The starting design was a nanobody of 119 residues, set against an ATP-grasp domain-containing protein from Nitrosopumilus sp. Every structure and binding outcome described here was predicted from models of the complex, and none was measured.

Target sequence: MITGSEEVILGIKRDPSFGPVLMFGLGGIYVEIFKDISFGVAPLSYKEARKMIEKTSAYRILKGSRGRAPRDIDKIVDSLIRLGQLAIDYPQIQELDINPLFVLDEGQGSIIGDARMLLKN

Starting nanobody: QVKLQESGGGLVQPGGSLRLSCASSVPVNSSFIMGWYRQAPGKQRELVAGILSYDDIKYADSVKGRFTISRDDAKNTVFLQMNSLTTEDTAVYYCNAKVAYRFDLESYWGQGTQVTVSS

This is the structural model for those sequences.
């Protein structure tokens, strides 16, 4: 665990009908307790990626409610957009997840805790 | 377990309309990708319309402007309004729900309802 961060999960799962589906939600211990995951279909605009984050319970934590400093939501948005583009550019990627992504303070970026990728032969 | 039951299919003349309903055994909300698919005889099942977990709606090009997907969260029901039907819309129509669970995207299917467009 990285002190002074929030844990989120980013993912890609290729769906036969929708193509690359991005997923976003709270990471760490929260993923087992909450089915509060949002979806988007690549490619994502900035506005679409931001809506994915804003529709989850993670947003209240990330924006710095109750005296907490805001986390780097713009970095998450950028990461979602880039993962979406990665899935478009590399059709062999069937699944990819980043769990956890440690989101630092606003302007400070993020740290990948673990990443997994499944390729199709 | 999500159980889905379609209704509203039937025989209709070209140019006619039908409204399909999909009742869900559990609440359908923004945490589900809901969709209507169809399969004509001898053809592969294809997406007709989908609603993602936020206000993003997708339609197949062949139905844009004629079909409208919607949902009523209070009734746990998803609808497909089909207008200006042609014989090429003849198919079994299936409701689908996709649920994310720790990066597993599980699909649940209804049994289907027949739509036949015939003069």
């Amino acid at each position: 665990m990285i002190t002074g961060s929030e844990e989120v999960i980013l993912g890609i799962k290729r769906d036969p009908s929708f193509g690359p589906v991005l997923m976003f939600g709270l990471g760490g211990i929260y993923v087992e307790i909450f089915k509060d995951i949002s979806f988007g279909v690549a490619p994502l605009s900035y506005k679409e990626a931001r809506k994915m984050i804003e529709k989850t319970s993670a947003y209240r934590i990330l924006k710095g409610s109750r005296g907490r400093a805001p986390r780097d939501i713009d970095k998450i948005v950028d990461s979602l957009i880039r993962l979406g583009q990665l899935a478009i550019d590399y059709p062999q990627i069937q699944e990819l997840d980043i769990n956890p992504l440690f989101v630092l303070d606003e302007g400070q970026g993020s740290i990948i805790g673990d990443a997994r990728m499944l390729l199709k032969n | 377990q999500v159980k889905l039951q379609e209704s509203g299919g039937g025989l209709v003349q070209p140019g006619g309309s039908l409204r399909l309903s999909c009742a869900s055994s559990v609440p359908v909300n923004s945490s589900f990708i809901m969709g209507w698919y169809r399969q004509a005889p001898g053809k592969q099942r294809e997406l007709v319309a989908g609603i993602l977990s936020y206000d993003d709606i997708k339609y197949a090009d062949s139905v844009k402007g004629r079909f409208t997907i919607s949902r009523d969260d209070a009734k746990n029901t998803v609808f497909l309004q089909m207008n200006s039907l042609t014989t090429e819309d003849t198919a079994v129509y299936y409701c689908n729900a996709k649920v994310a669970y720790r990066f597993d995207l599980e699909s649940y299917w209804g049994q289907g309802t027949q739509v036949t467009v015939s003069s």

Residues are numbered sequentially along each chain, without an antibody numbering scheme. The nanobody lay mainly across the target's strands, surrounding the target's F18 with I33 of CDR1, L47 of the framework, L52 and K58 of CDR2, and K98 of CDR3. Binder K98 also formed a salt bridge with target D15, while F103 of CDR3 rested on target I9, L10, G11, M23 and D97. This design served as the first template, the best so far, on which candidates were built and against which they were judged.

The first candidate changed L to Y at position 52 and S to V at position 53. In CDR2, L52 had packed against target F18 and V41, and S53 had grazed target F39 and K55. The predicted effect was negative. Neither new residue could be placed with confidence, so the cause remained uncertain.

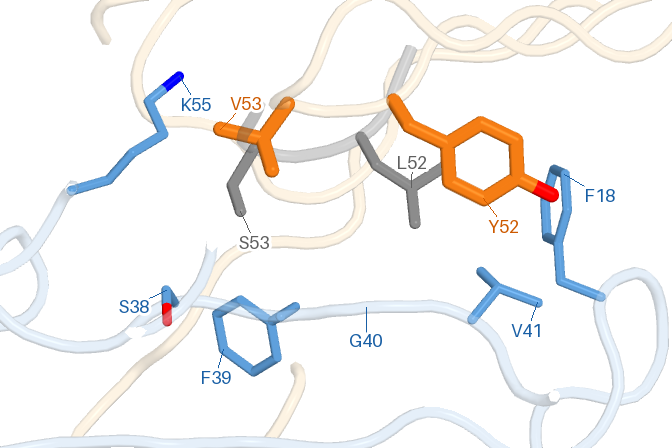
L to Y at position 52 and S to V at position 53 near target F18, F39, V41 and K55, with old side chains gray, new ones orange and target residues blue. These views use one predicted model apiece and draw its polar contacts as dashes; some don't hold up in repeat predictions, and the text doesn't count them.

Next came F to I at position 32 and R to G at position 102. F32 had no steady contact, while R102 formed a salt bridge with target E32. The modelled interaction got stronger, and this became the template. I32 brushed target F39, and G102 lay lightly against a hydrophobic patch including target M23, V31 and I37. Binder S31 gained a hydrogen bond to the backbone of target I37. Glycine may have let CDR3 settle closer, although either mutation could have been responsible.

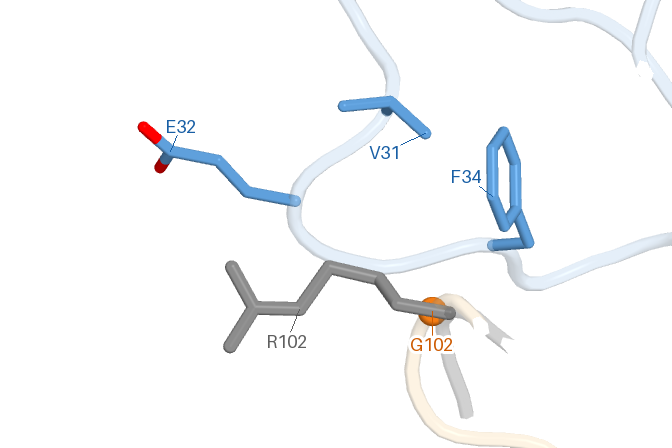
R to G at position 102, beside target V31, E32 and F34.

Another candidate changed L to I at position 105, where the CDR3 leucine touched target F39. The predicted effect was neutral. Isoleucine also reached target K13 and M23, but these similar hydrophobic side chains seemed interchangeable, and the template stayed.

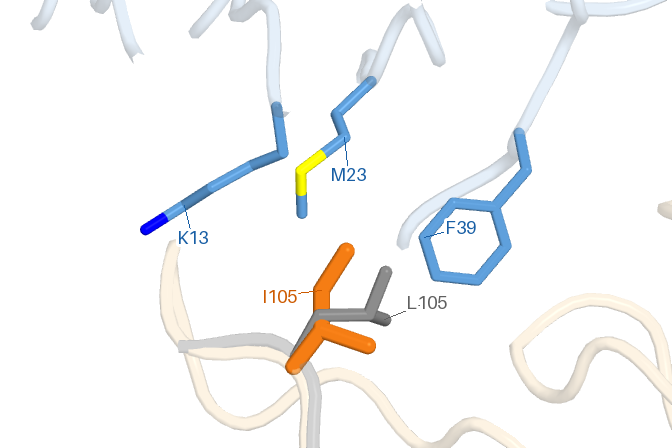
L to I at position 105, with target K13, M23 and F39.

S to R at position 31 was paired with K to D at position 58. S31 had hydrogen-bonded to the backbone of target K35 and I37, while K58 bonded to the backbone of target S17 and lay against F18. The pair was computed to be unfavorable. R31 kept the bond to K35 but lost that to I37, and D58 hardly reached F18. Aspartate probably could not replace lysine's long aliphatic stem or its hydrogen-bond donor.

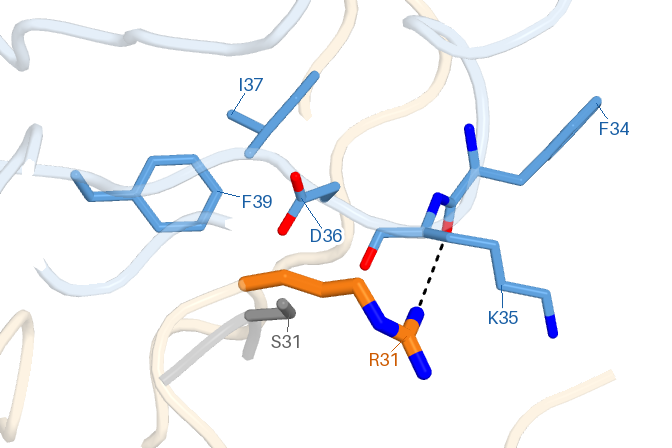
S to R at position 31, beside target K35, D36 and I37.

The following candidate combined S to V at position 31, the serine bonded to the target backbone, with F to L at position 103, then resting on target I9, D97 and N99. The modelled interaction got weaker. L103 touched target I9 and made a backbone hydrogen bond to K13, but V31 had no steady contact. Valine's lack of a polar group was one plausible cause.

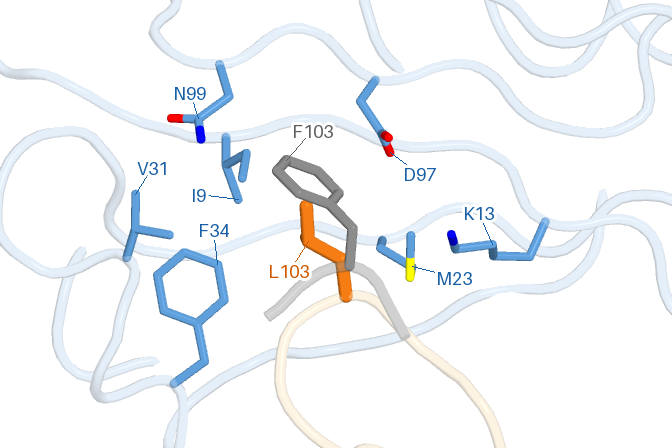
F to L at position 103, among target I9, K13, M23 and D97.

L to V at position 52 was then tried with L to A at position 105. The first leucine had touched target F18, F39 and V41, and the second F39. The predicted effect was negative. V52 kept its partners and added target G40, whereas A105 only grazed target K13. Shortening the side chains may have left F39 less well covered.

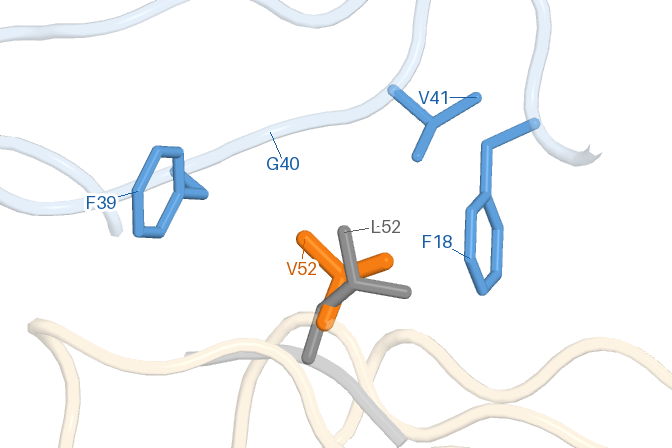
L to V at position 52, with target F18, F39, G40 and V41.

I to Y at position 32 came with G to L at position 50, at residues that only brushed target F39 and F18, respectively. The result was computed to be strongly unfavorable. L50 packed against F18, but binder K58 lost that ring, L47 lost target S17, and S31 lost its bond to target I37. The added bulk may have pushed neighboring residues off the target.

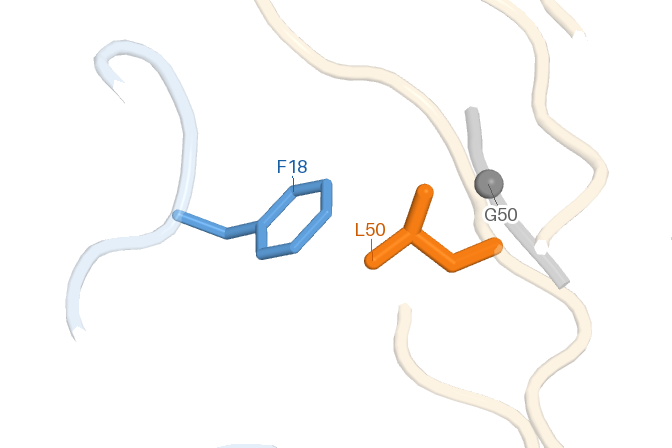
G to L at position 50, next to target F18.

The next candidate changed S to N at position 31 and L to I at position 52. The serine had bonded to the backbone of target K35 and I37, and the leucine had covered target F18, F39 and V41. The predicted effect was positive, and both mutations entered the template. N31 lay against target F34 and bonded to its backbone, while I52 kept the same partners. An amide suits exposed backbone, and isoleucine may have fitted more snugly, but their contributions were not separated.

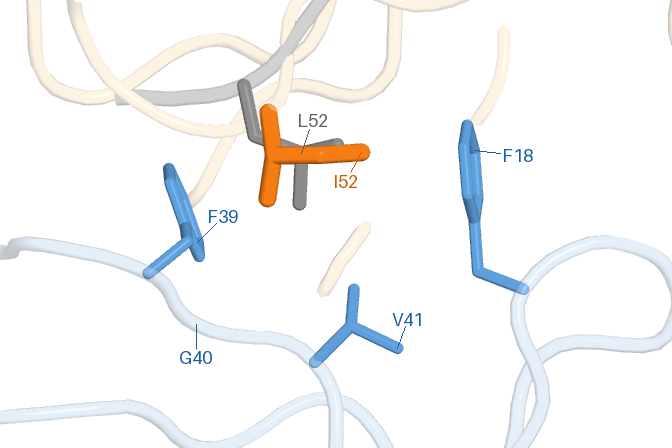
L to I at position 52, against target F18, F39 and V41.

F to L at position 103 was then tested alone. In this template, F103 packed against target I9, L10, G11, M23 and D97 and made a backbone hydrogen bond to K13. The modelled interaction got much stronger, and the mutation was carried forward. Leucine kept all these contacts, and binder N31 gained target K35. The contacts hardly explained so large a gain, though a smaller side chain may have fitted the strands better. The earlier loss with L103 probably reflected the accompanying V31 or the different template.

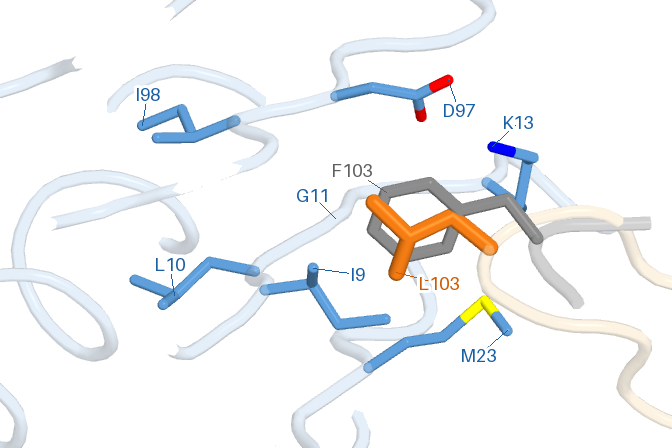
F to L at position 103, over target I9, L10, G11, M23 and D97.

I to W at position 33 was combined with D to R at position 104. I33 had packed against target F18 and F39, and D104 lay near the like charge of target D97. The predicted effect was strongly negative. R104 found no steady partner. W33 additionally reached target D15 and V21, but binder K98 lost its packing on D15 and S53 its bond to target K55, suggesting that the large ring crowded the interface.

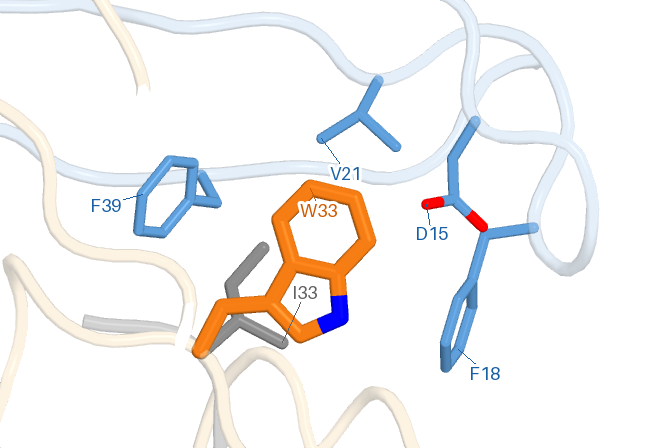
I to W at position 33, among target D15, F18, V21 and F39.

The same isoleucine, between target F18 and F39, was next changed alone, I to K at position 33. This was computed to be highly unfavorable. Lysine formed a salt bridge with target D15, yet both it and binder K98 lost contact with F18. A new ion pair apparently could not repay the loss of hydrophobic packing.

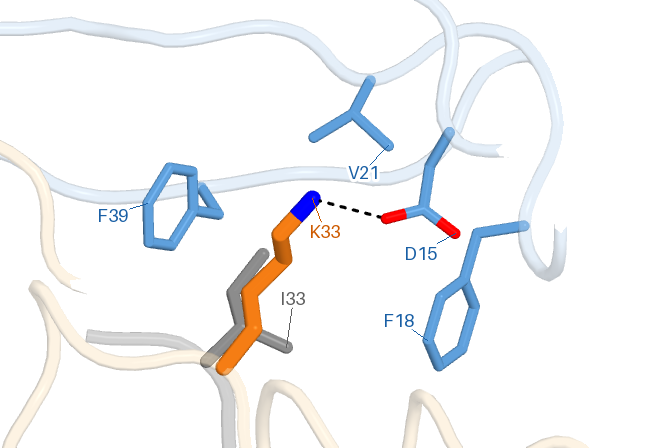
I to K at position 33, with target D15, F18 and F39.

D to R at position 104 was also tried alone, replacing the aspartate near target D97. The modelled interaction was essentially unchanged, and the template stayed. Arginine only skimmed target K13 and M23. The like charges evidently cost little, and W33 was the likely source of the earlier pair's loss.

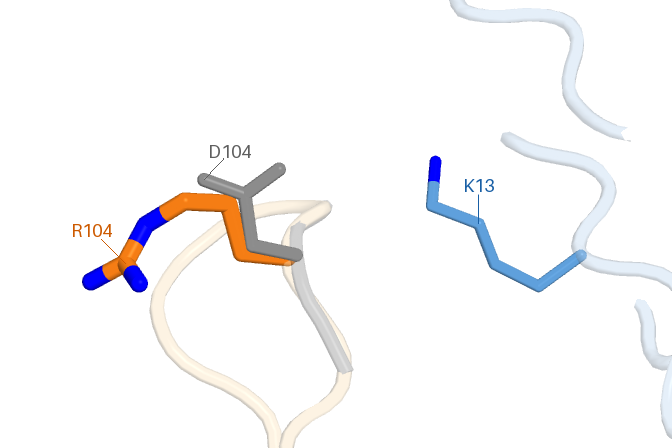
D to R at position 104, near target K13.

Y to E at position 54 altered a CDR2 residue that just grazed target K55. The predicted effect was negligible, and the mutation was not kept. Glutamate also only grazed K55, forming no salt bridge despite the opposite charges.

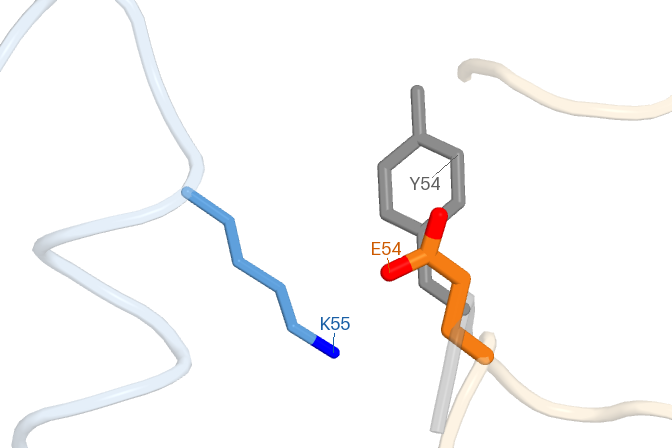
Y to E at position 54, near target K55.

In CDR1, S to N at position 30 replaced a serine with no steady target contact. This was computed to be neutral, leaving the template as it was. Asparagine brushed target D36, probably too lightly to matter.

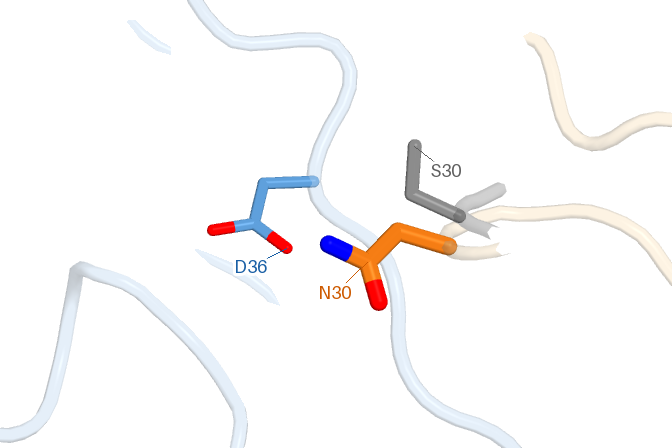
S to N at position 30, near target D36.

K to R at position 58 was paired with Y to R at position 101. K58 had rested on target F18, while Y101 had no steady partner. The modelled interaction stayed about the same, and neither was adopted. R58 touched F18 and V41, presumably serving as another long, basic side chain, and R101 remained unengaged.

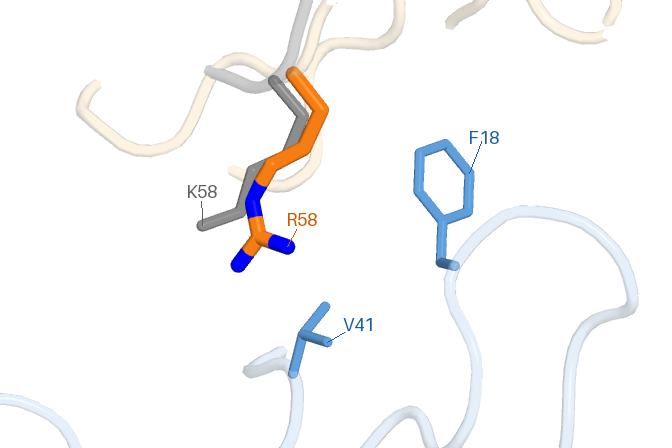
K to R at position 58, with target F18 and V41.

Another candidate changed S to T at position 53 and L to A at position 105. S53 had hydrogen-bonded to target K55, and L105 had packed against target K13 and F39. The modelled interaction got much weaker. T53 touched F39 but lost the bond, and A105 had no steady contact. A new salt bridge from binder D104 to K13 did not compensate. Both candidates carrying A105 had lost ground, which suggested, without proving, a need for bulk there.

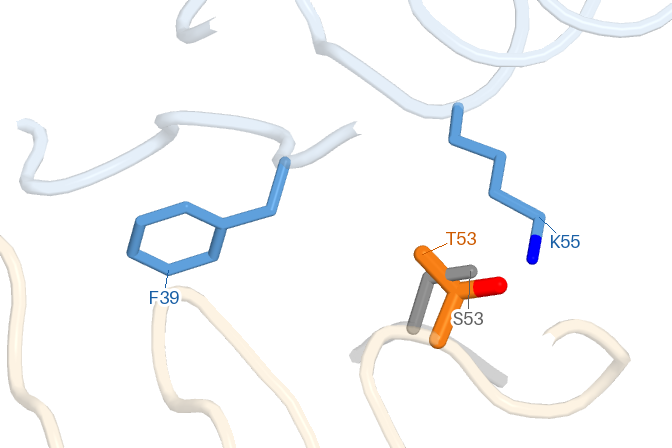
S to T at position 53, beside target F39 and K55.

G to L at position 102 replaced the glycine lying lightly against target I9, M23, V31 and I37. The predicted effect was negative. Leucine packed on V31, but binder D104 now lay near the like charge of target E95. The loop may have needed glycine's small size or flexibility.

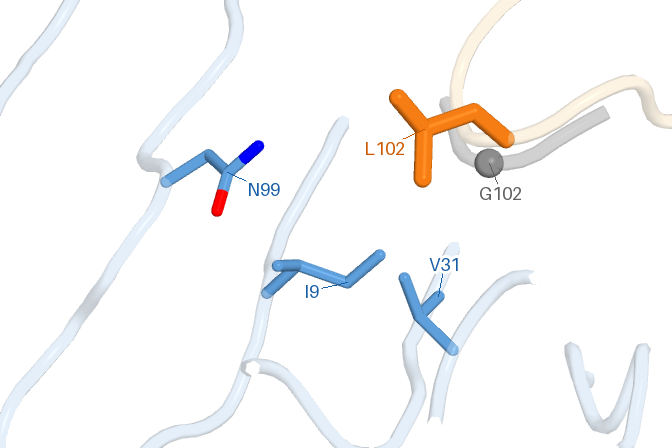
G to L at position 102, with target I9, V31 and N99.

The best design was therefore the template carrying N31, I32, I52, G102 and L103. Its modelled interaction was much stronger than that of the starting design, and its interface was predicted with confidence.

Final nanobody: QVKLQESGGGLVQPGGSLRLSCASSVPVNSNIIMGWYRQAPGKQRELVAGIISYDDIKYADSVKGRFTISRDDAKNTVFLQMNSLTTEDTAVYYCNAKVAYGLDLESYWGQGTQVTVSS

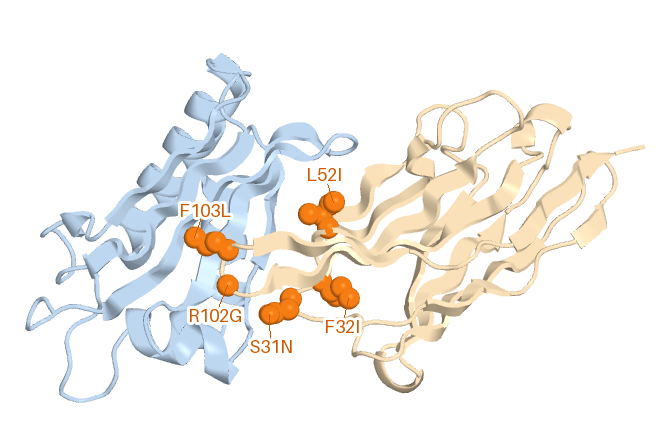
The final complex, with the target pale blue, the binder pale orange and side chains that differ from the start as orange spheres.

For this target, the predictions favored medium-sized aliphatic side chains on its exposed hydrophobic surfaces: isoleucine at binder positions 33 and 52 against target F18 and F39, leucine at 103 over target I9 and M23, and leucine or isoleucine at 105. They favored glycine at 102 and a long, basic residue at 58. Around this core, the best design used polar partners, with binder N31 bonding to the backbone of target D36 and I37, S53 to target K55, D55 pairing with target K51, and K98 with target D15. Binder positions 30, 54, 101 and 104 tolerated the changes tried. The predictions argued against charge at 33 and bulk at 102 and, less directly, against tryptophan at 33, crowding at 50, alanine at 105 and removing the polar group at 31.